# Fitting an antibody to DNA gyrase subunit A

One arginine on a helix of the target, DNA gyrase subunit A from Micrococcaceae, is met by both chains of the starting antibody Fv. All structures and outcomes here come from computation, not measurement.

Target sequence: MTPEEELQNQRETLMILEVIIQAIDRHEEVFQAIENTESHVEALAALKELLGVGDMRARVVLDMQVRRFTVSERRNVEEQISLLKQEIGALD

Starting design: VH: EVQLVESGGGLVQPGGSLRLSCAASGFTFDDYTMNWVRQAPGKGLEWVSYIMYDGSITYYADSVKGRFTISRDNAKNSLYLQMNSLRAEDTAVYYCARLDLKVTRYGFGIYFEYWGQGTLVTVSS VL: DIVMTQSPLSLPVTPGEPASISCRSSQSLVDSDGINGLDWYLQKPGQSPQLLIYLVSNRFSGVPDRFSGSGSGTDFTLKISRVEAEDVGVYYCMQFLLTYTFGQGTRLEIK

Modelled complex:
């Protein structure tokens, strides 16, 4: 993996980790947005609009275990974000 | 070790019904979205259906919508596919597949990591 | 509906030689954030599918480094730098931007 490819992967991963925090914090809105959808495409569209994100980040939110996120799990995701931002900053 | 074992396939006439089962072991079943994927003899893979970890939300491919019903029993670690109004084009090996989402600061991925061995459904007169 | 088209459909290869499999989508698989929703699977004879490559270019655990994936948008390629006998089977690309759609498969055979 080249340095440019590694940085791109890190930025993509950061976007994914950040949308997970957003989904945890807006858990009830996320569930309400998808609970009455009739298709996978409709669910993705609802999440994209709710969260202001693209297809892949909406897919992550649809497929994650939102109800299992405890305070400690949320803190762990925040720690991963902090470490990743430091790693990205070191590459700049 | 993660295992998925399909059962319930067989020979059925057009218009008939069949119920497939997938027994899961080696992981916490109600943590995962489950899927059915099928493969007609000598043909490629086709996604069939999706069920959320708690069974609250289901989705279907257009080719089976209205005829197939996906369900799960998390207490029994089991996934099901009720197939009604079967047609010749439903002839296939049916796989249950576990959708994995992995995210760490090192990367992420969404993919079908574990598949069962498949069960054959033949729709013929 | 996103249609995935693979070429070639049949790929006879002499052991030790390279192989290249093309996968083309009917619409772009890159979302607004630059992430391409494409994976590659291998189905060996008599087996269930197994994951090879996820998100275009990432080798799954245990996949040899002779396998590589590349591409963006609508055009994606799986390459095998030196084909071995154990590589025989059918290779599928799969898009997962909207639902899940597999290509029709590329059958790799030793000639």
């Amino acid at each position: 993996m080249t340095p440019e490819e590694e940085l791109q992967n890190q930025r993509e991963t950061l976007m994914i980790l950040e949308v997970i925090i957003q989904a945890i914090d807006r858990h009830e809105e996320v569930f309400q947005a998808i609970e009455n959808t009739e298709s996978h495409v409709e669910a993705l569209a609802a999440l994209k609009e709710l969260l202001g994100v693209g297809d892949m980040r909406a897919r992550v939110v649809l497929d994650m275990q939102v109800r299992r996120f405890t305070v400690s799990e949320r803190r762990n995701v925040e720690e991963q974000i902090s470490l990743l931002k430091q790693e990205i900053g070191a590459l700049d | 070790e993660v295992q998925l074992v399909e059962s319930g396939g067989g020979l059925v006439q057009p218009g008939g019904s069949l119920r497939l089962s997938c027994a899961a072991s080696g992981f916490t079943f109600d943590d995962y979205t489950m899927n059915w994927v099928r493969q007609a003899p000598g043909k490629g893979l086709e996604w069939v259906s999706y069920i959320m970890y708690d069974g609250s939300i289901t989705y279907y491919a257009d080719s089976v919508k209205g005829r197939f019903t996906i369900s799960r029993d998390n207490a029994k670690n089991s996934l099901y596919l009720q197939m009604n109004s079967l047609r010749a084009e439903d002839t296939a090996v049916y796989y249950c597949a576990r959708l994995d989402l992995k995210v760490t600061r090192y990367g992420f991925g969404i993919y079908f990591e574990y598949w069962g061995q498949g069960t054959l459904v033949t729709v013929s007169s | 509906d996103i249609v995935m088209t693979q070429s070639p459909l049949s790929l006879p290869v002499t052991p030790g030689e390279p192989a290249s499999i093309s996968c083309r989508s009917s619409q772009s698989l890159v979302d607004s954030d630059g992430i391409n929703g494409l994976d590659w699977y291998l189905q060996k004879p008599g087996q269930s599918p197994q994951l090879l490559i996820y998100l275009v270019s990432n080798r799954f655990s245990g996949v040899p480094d002779r396998f590589s994936g590349s591409g963006s948008g609508t055009d994606f390629t799986l390459k095998i730098s030196r084909v071995e006998a154990e590589d025989v089977g059918v290779y599928y690309c799969m898009q997962f931007l909207l639902t899940y759609t597999f290509g029709q498969g590329t059958r790799l055979e030793i000639k």

That arginine is R59. Numbering runs sequentially along each chain rather than following an antibody scheme. Each variant is built on the best design so far, and its mutations are carried forward only where stated.

## Heavy-chain D31S, Y32P and L101R

D31 salt-bridges target R68, Y32 grazes Q65, and L101 rests against V60, D63 and M64. Is this variant predicted to bind more weakly than the starting design, or more strongly?

Far more weakly, most likely. S31 loses the salt bridge, P32 loses contact, and R101 pairs with target D63 but leaves V60 and M64. Charge may suit that greasy patch poorly.

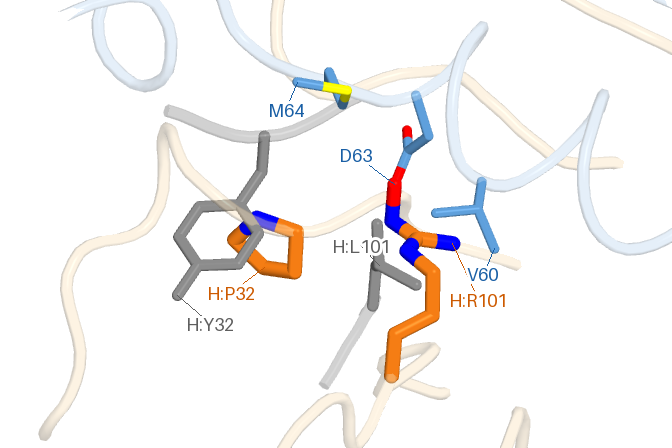
Heavy-chain L101R and Y32P with target V60, D63 and M64, showing old side chains in gray, new in orange and target residues in blue. These views use one predicted model apiece and draw its polar contacts as dashes; the description keeps to bonds found in a majority of the models.

## Heavy-chain Y53N and Y59G, light-chain G34S

Y53 contacts target Q65 and R67, Y59 covers T37 through H40 and A43, and G34 brushes E12. Are these mutations a help, a hindrance or neither?

Neither, by prediction. N53 retains Q65, while G59 touches nothing steadily. Heavy-chain I57 picks up target S39 and H40, perhaps compensating.

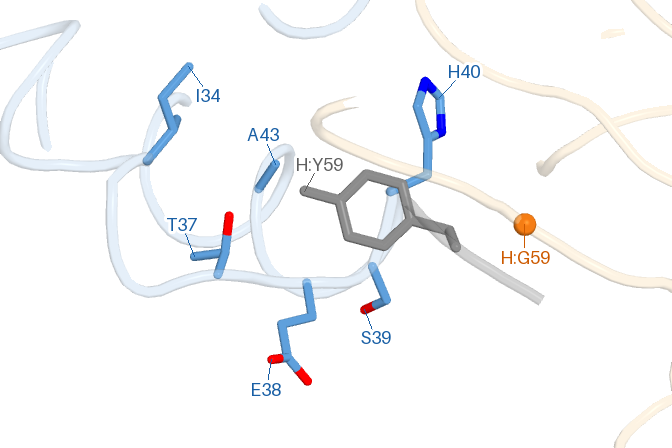
Heavy-chain Y59G with target I34, T37, E38, S39, H40 and A43.

## Heavy-chain D30P and T104D

D30 skims target Q65, and T104 skims T13, L17 and Q80. Would these mutations compromise the binder's predicted hold?

Yes, probably. P30 loses contact, D104 stays marginal, and heavy-chain D31 loses its salt bridge to target R68. Proline may distort that loop, though the cause is uncertain.

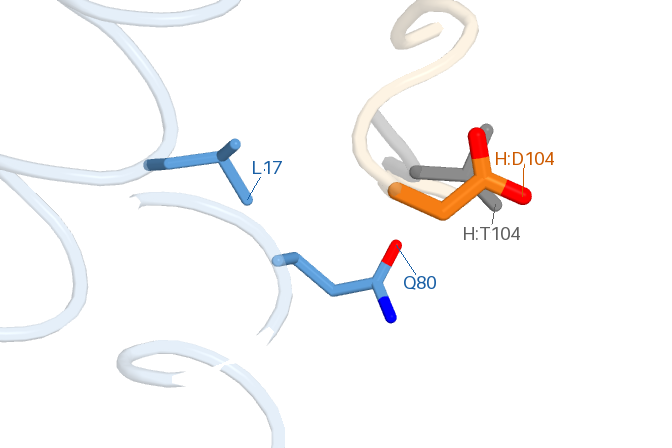
Heavy-chain T104D with target L17 and Q80.

## Light-chain S32N and F96W

S32 grazes target G54, while F96 lies against M56 and hydrogen-bonds to R59 through its backbone. Do these mutations reduce the computed affinity?

Yes, predicted affinity falls sharply. W96 adds packing against target R59, but several heavy-chain contacts shift. The larger ring may nudge the antibody out of place.

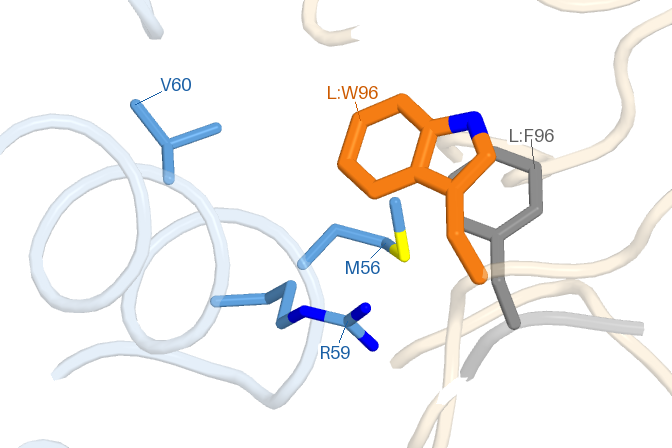
Light-chain F96W with target M56, R59 and V60.

## Heavy-chain L99H, light-chain L97K

L99 contacts target D63, while L97 touches D55 and forms a backbone hydrogen bond to R59. Is this variant expected to bind more tightly than the best design so far?

No, modelled binding is weaker. H99 hardly reaches target D63, and K97 adds M56 but drops the R59 bond. Either loss could contribute.

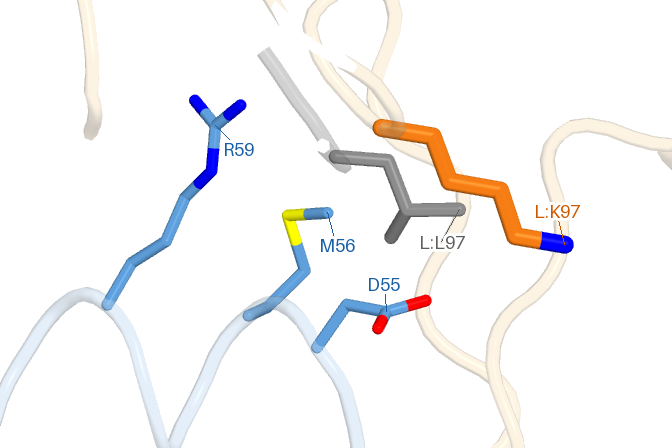
Light-chain L97K with target D55, M56 and R59.

## Heavy-chain Y32R and G107Y

Y32 lightly touches target Q65, as G107 does N9 and T13. Would predicted binding be weaker or stronger?

Weaker, most likely. Y107 gains no firm contact. R32 settles against target Q65 but close to R67, where like charges may repel.

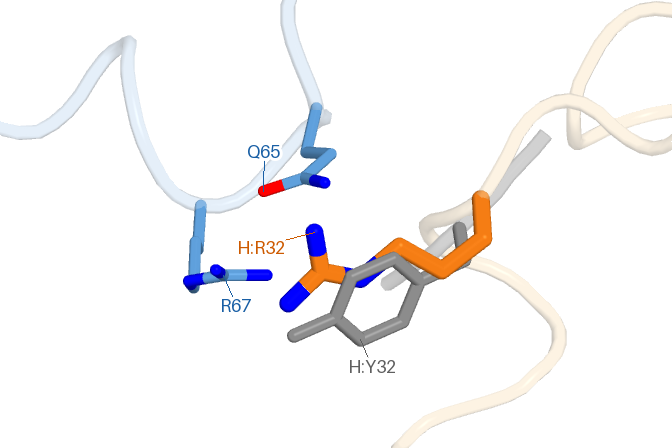
Heavy-chain Y32R with target Q65 and R67.

## Heavy-chain V103A, light-chain L97I

V103 nestles among target I16, L17 and I20, while L97 meets D55 and R59. Do these mutations help modelled binding, hinder it or neither?

Neither, the prediction suggests. A103 scarcely reaches its patch, and I97 keeps target D55 but loses the R59 bond. Both lost interactions appear dispensable.

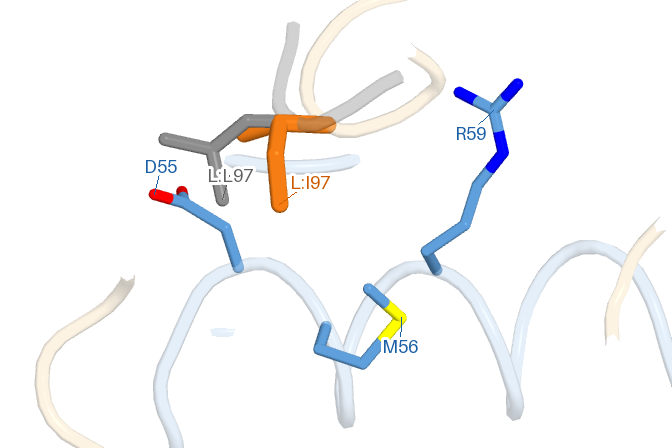
Light-chain L97I with target D55, M56 and R59.

## Heavy-chain D31S and L101P, light-chain D31L

Heavy-chain D31 bonds to target Q65 and R68, and L101 covers V60, D63 and M64. Light-chain D31 touches target D55 and hydrogen-bonds to M56's backbone. Would the modelled hold suffer?

Yes, it is predicted to suffer badly, and the antibody cannot be placed reliably. Proline might bend the loop, and leucine cannot make aspartate's hydrogen bond, but neither effect is isolated.

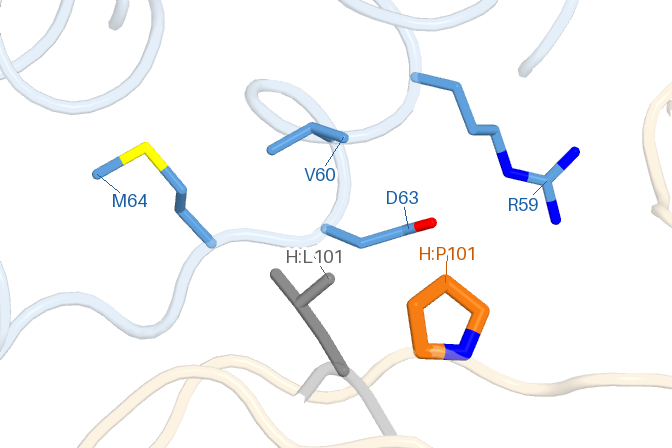
Heavy-chain L101P with target R59, V60, D63 and M64.

## Heavy-chain V103S, light-chain L55D

V103 contacts target I16, L17 and I20, while L55 has no steady partner. Does predicted affinity decrease?

No, computed affinity stays about level. S103 hydrogen-bonds to target R68, and D55 sits near the like-charged target E12. The effects may be small or may cancel.

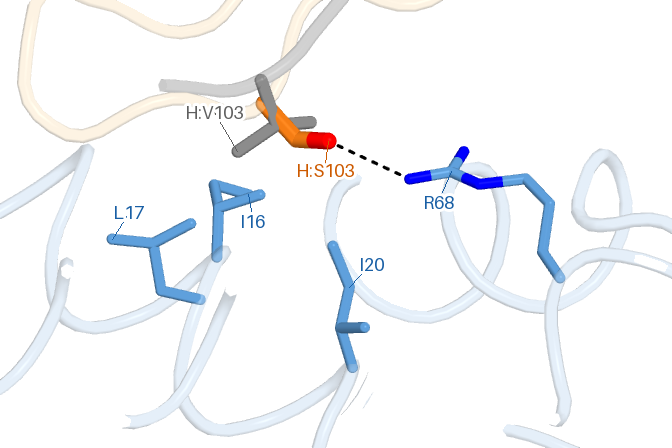
Heavy-chain V103S with target I16, L17, I20 and R68.

## Heavy-chain V103R and R105H

V103 sits on target I16, L17 and I20. R105 lies along target Q80, L83 and L84 and salt-bridges E87. Is this variant expected to bind more tightly?

No, predicted binding is much weaker. R103 turns to target T13 and Q80, and H105 loses all steady contact. Histidine probably lacks the reach and charge needed, although R103's bulk may also matter.

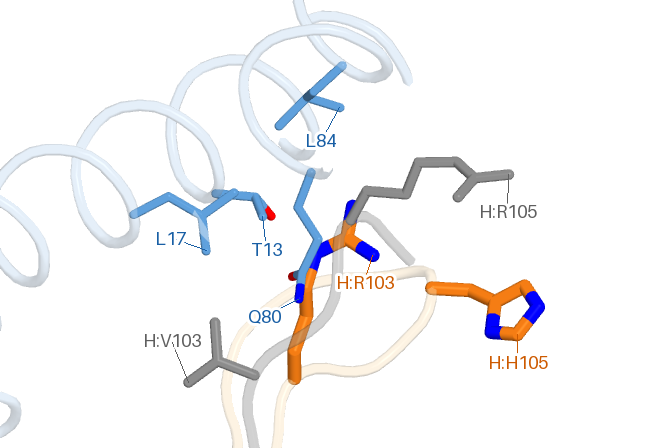
Heavy-chain R105H and V103R with target T13, L17, Q80 and L84, the old binder overlaid on the new pose.

## Heavy-chain L101W, light-chain L98K

L101 contacts target V60, D63 and M64, while L98 brushes L44, D55 and R59. Is this variant predicted to bind more weakly or more strongly?

Much more weakly, in all likelihood. W101 adds target I20 and R68, and K98 remains peripheral. More contact need not mean a better fit: tryptophan may crowd the site, or lysine may be unwelcome near target R59.

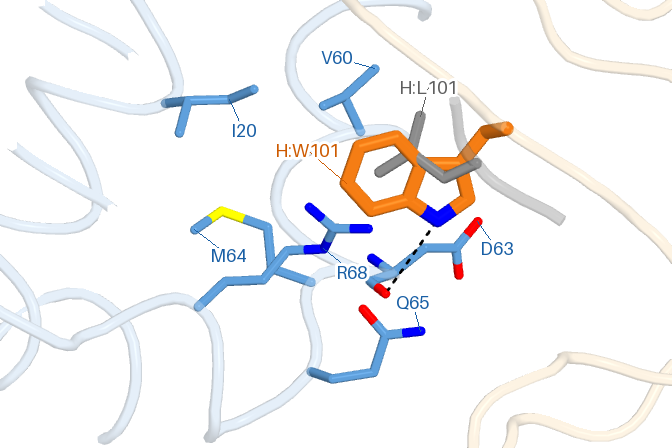
Heavy-chain L101W with target I20, V60, D63, M64, Q65 and R68.

## Heavy-chain F108W, light-chain Y100F

F108 rests on target E12, I16 and M56, while Y100 lies against R59 and hydrogen-bonds to it. Are these mutations a help, a hindrance or neither?

A predicted help, and both are carried forward. W108 hydrogen-bonds to target E12 and adds T13 and V60, so the indole seems to suit a greasy patch with an acidic rim. F100 still contacts target R59 without the hydroxyl.

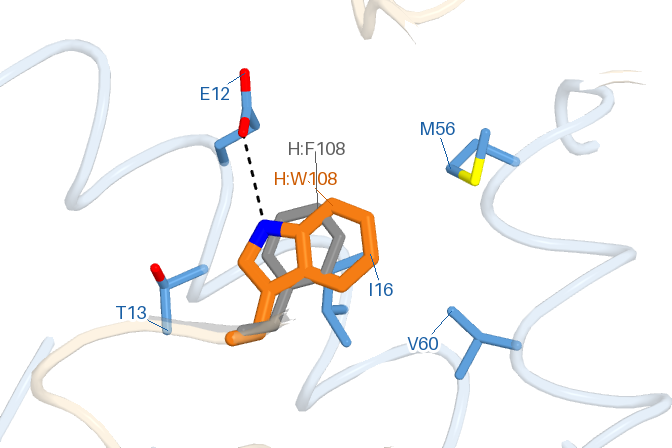
Heavy-chain F108W with target E12, T13, I16, M56 and V60.

## Heavy-chain T33N, light-chain T99S

T33 grazes target D63, while T99 touches H40 and makes backbone hydrogen bonds to H40 and R59. Would these mutations loosen the predicted hold?

Unlikely; it is expected to tighten, and both are kept. N33 brushes target L62 and D63, S99 loses the H40 bond, and heavy-chain W47 now reaches H40. These small shifts do not clearly explain the gain.

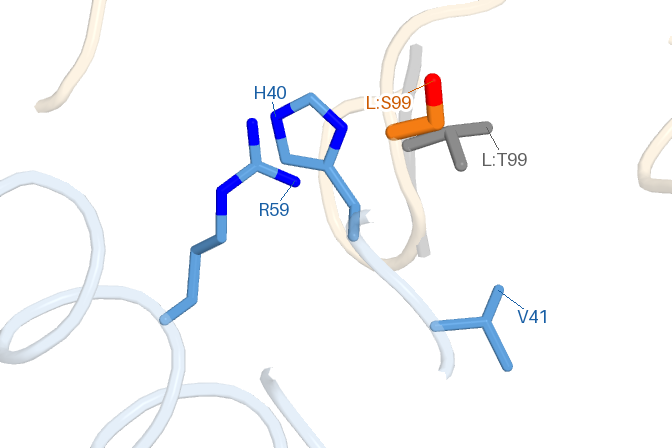
Light-chain T99S with target H40, V41 and R59.

## Heavy-chain I57V, light-chain N58R and F96P

I57 contacts target I34 and E35, N58 has no steady partner, and F96 meets M56 and R59. Is the computed affinity reduced?

No, predicted affinity rises, and all three are kept. V57 retains only target E35, while P96 preserves both contacts. R58 hydrogen-bonds to target N9 and salt-bridges E12, a plausible but unproven source of the gain.

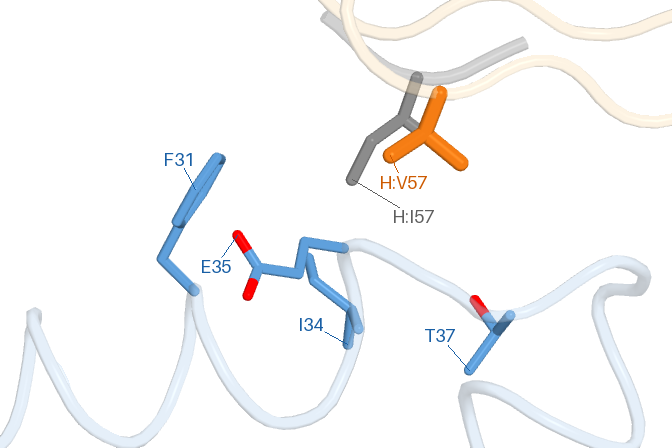
Heavy-chain I57V with target F31, I34, E35 and T37.

## Light-chain G37R and F100T

G37 skims target M56, and F100 sits against H40 and R59. Is this variant predicted to bind more tightly than the best design so far?

No, computed binding is far weaker, with no dependable placement. Arginine may not fit glycine's space, or threonine may poorly replace the ring.

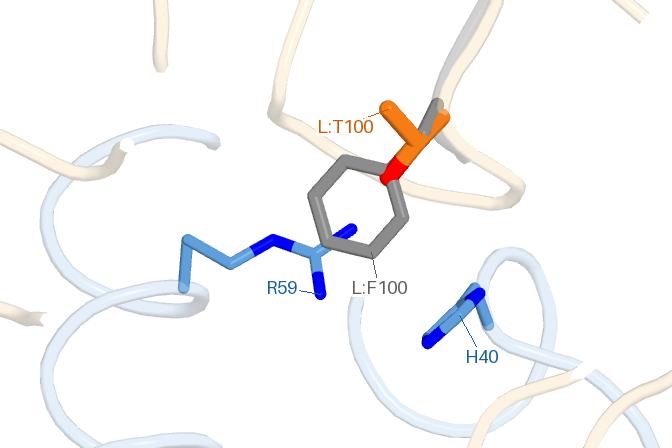
Light-chain F100T with target H40 and R59, the variant overlaid on the earlier design's pose.

## What this target wants

The best design carries heavy-chain T33N, I57V and F108W and light-chain N58R, F96P, T99S and Y100F. It is predicted to bind far better than the starting design.

Final design: VH: EVQLVESGGGLVQPGGSLRLSCAASGFTFDDYNMNWVRQAPGKGLEWVSYIMYDGSVTYYADSVKGRFTISRDNAKNSLYLQMNSLRAEDTAVYYCARLDLKVTRYGWGIYFEYWGQGTLVTVSS VL: DIVMTQSPLSLPVTPGEPASISCRSSQSLVDSDGINGLDWYLQKPGQSPQLLIYLVSRRFSGVPDRFSGSGSGTDFTLKISRVEAEDVGVYYCMQPLLSFTFGQGTRLEIK

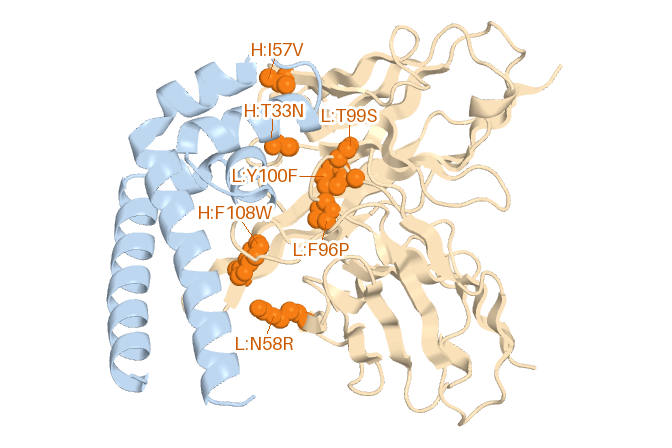
The final complex, with the target pale blue, the binder pale orange and changed side chains as orange spheres.

Since mutations came in groups, individual preferences are inferences. In the heavy chain, the predictions favor leucine at 101 over target V60 and M64, arginine at 105 beside E87, and tryptophan at 108 spanning E12, I16 and M56. Heavy-chain N33 and Y50 supply hydrogen bonds to target D63, while position 103 tolerates small side chains.

In the light chain, they favor aspartate at 31 against the target backbone at M56, aspartate at 33 beside R57, arginine at 58 facing E12, and an aromatic ring at 100 against R59.

They disfavor variants with charge, proline or extra bulk at heavy-chain 101, arginine or proline at heavy-chain 32, histidine at heavy-chain 105, or tryptophan at light-chain 96.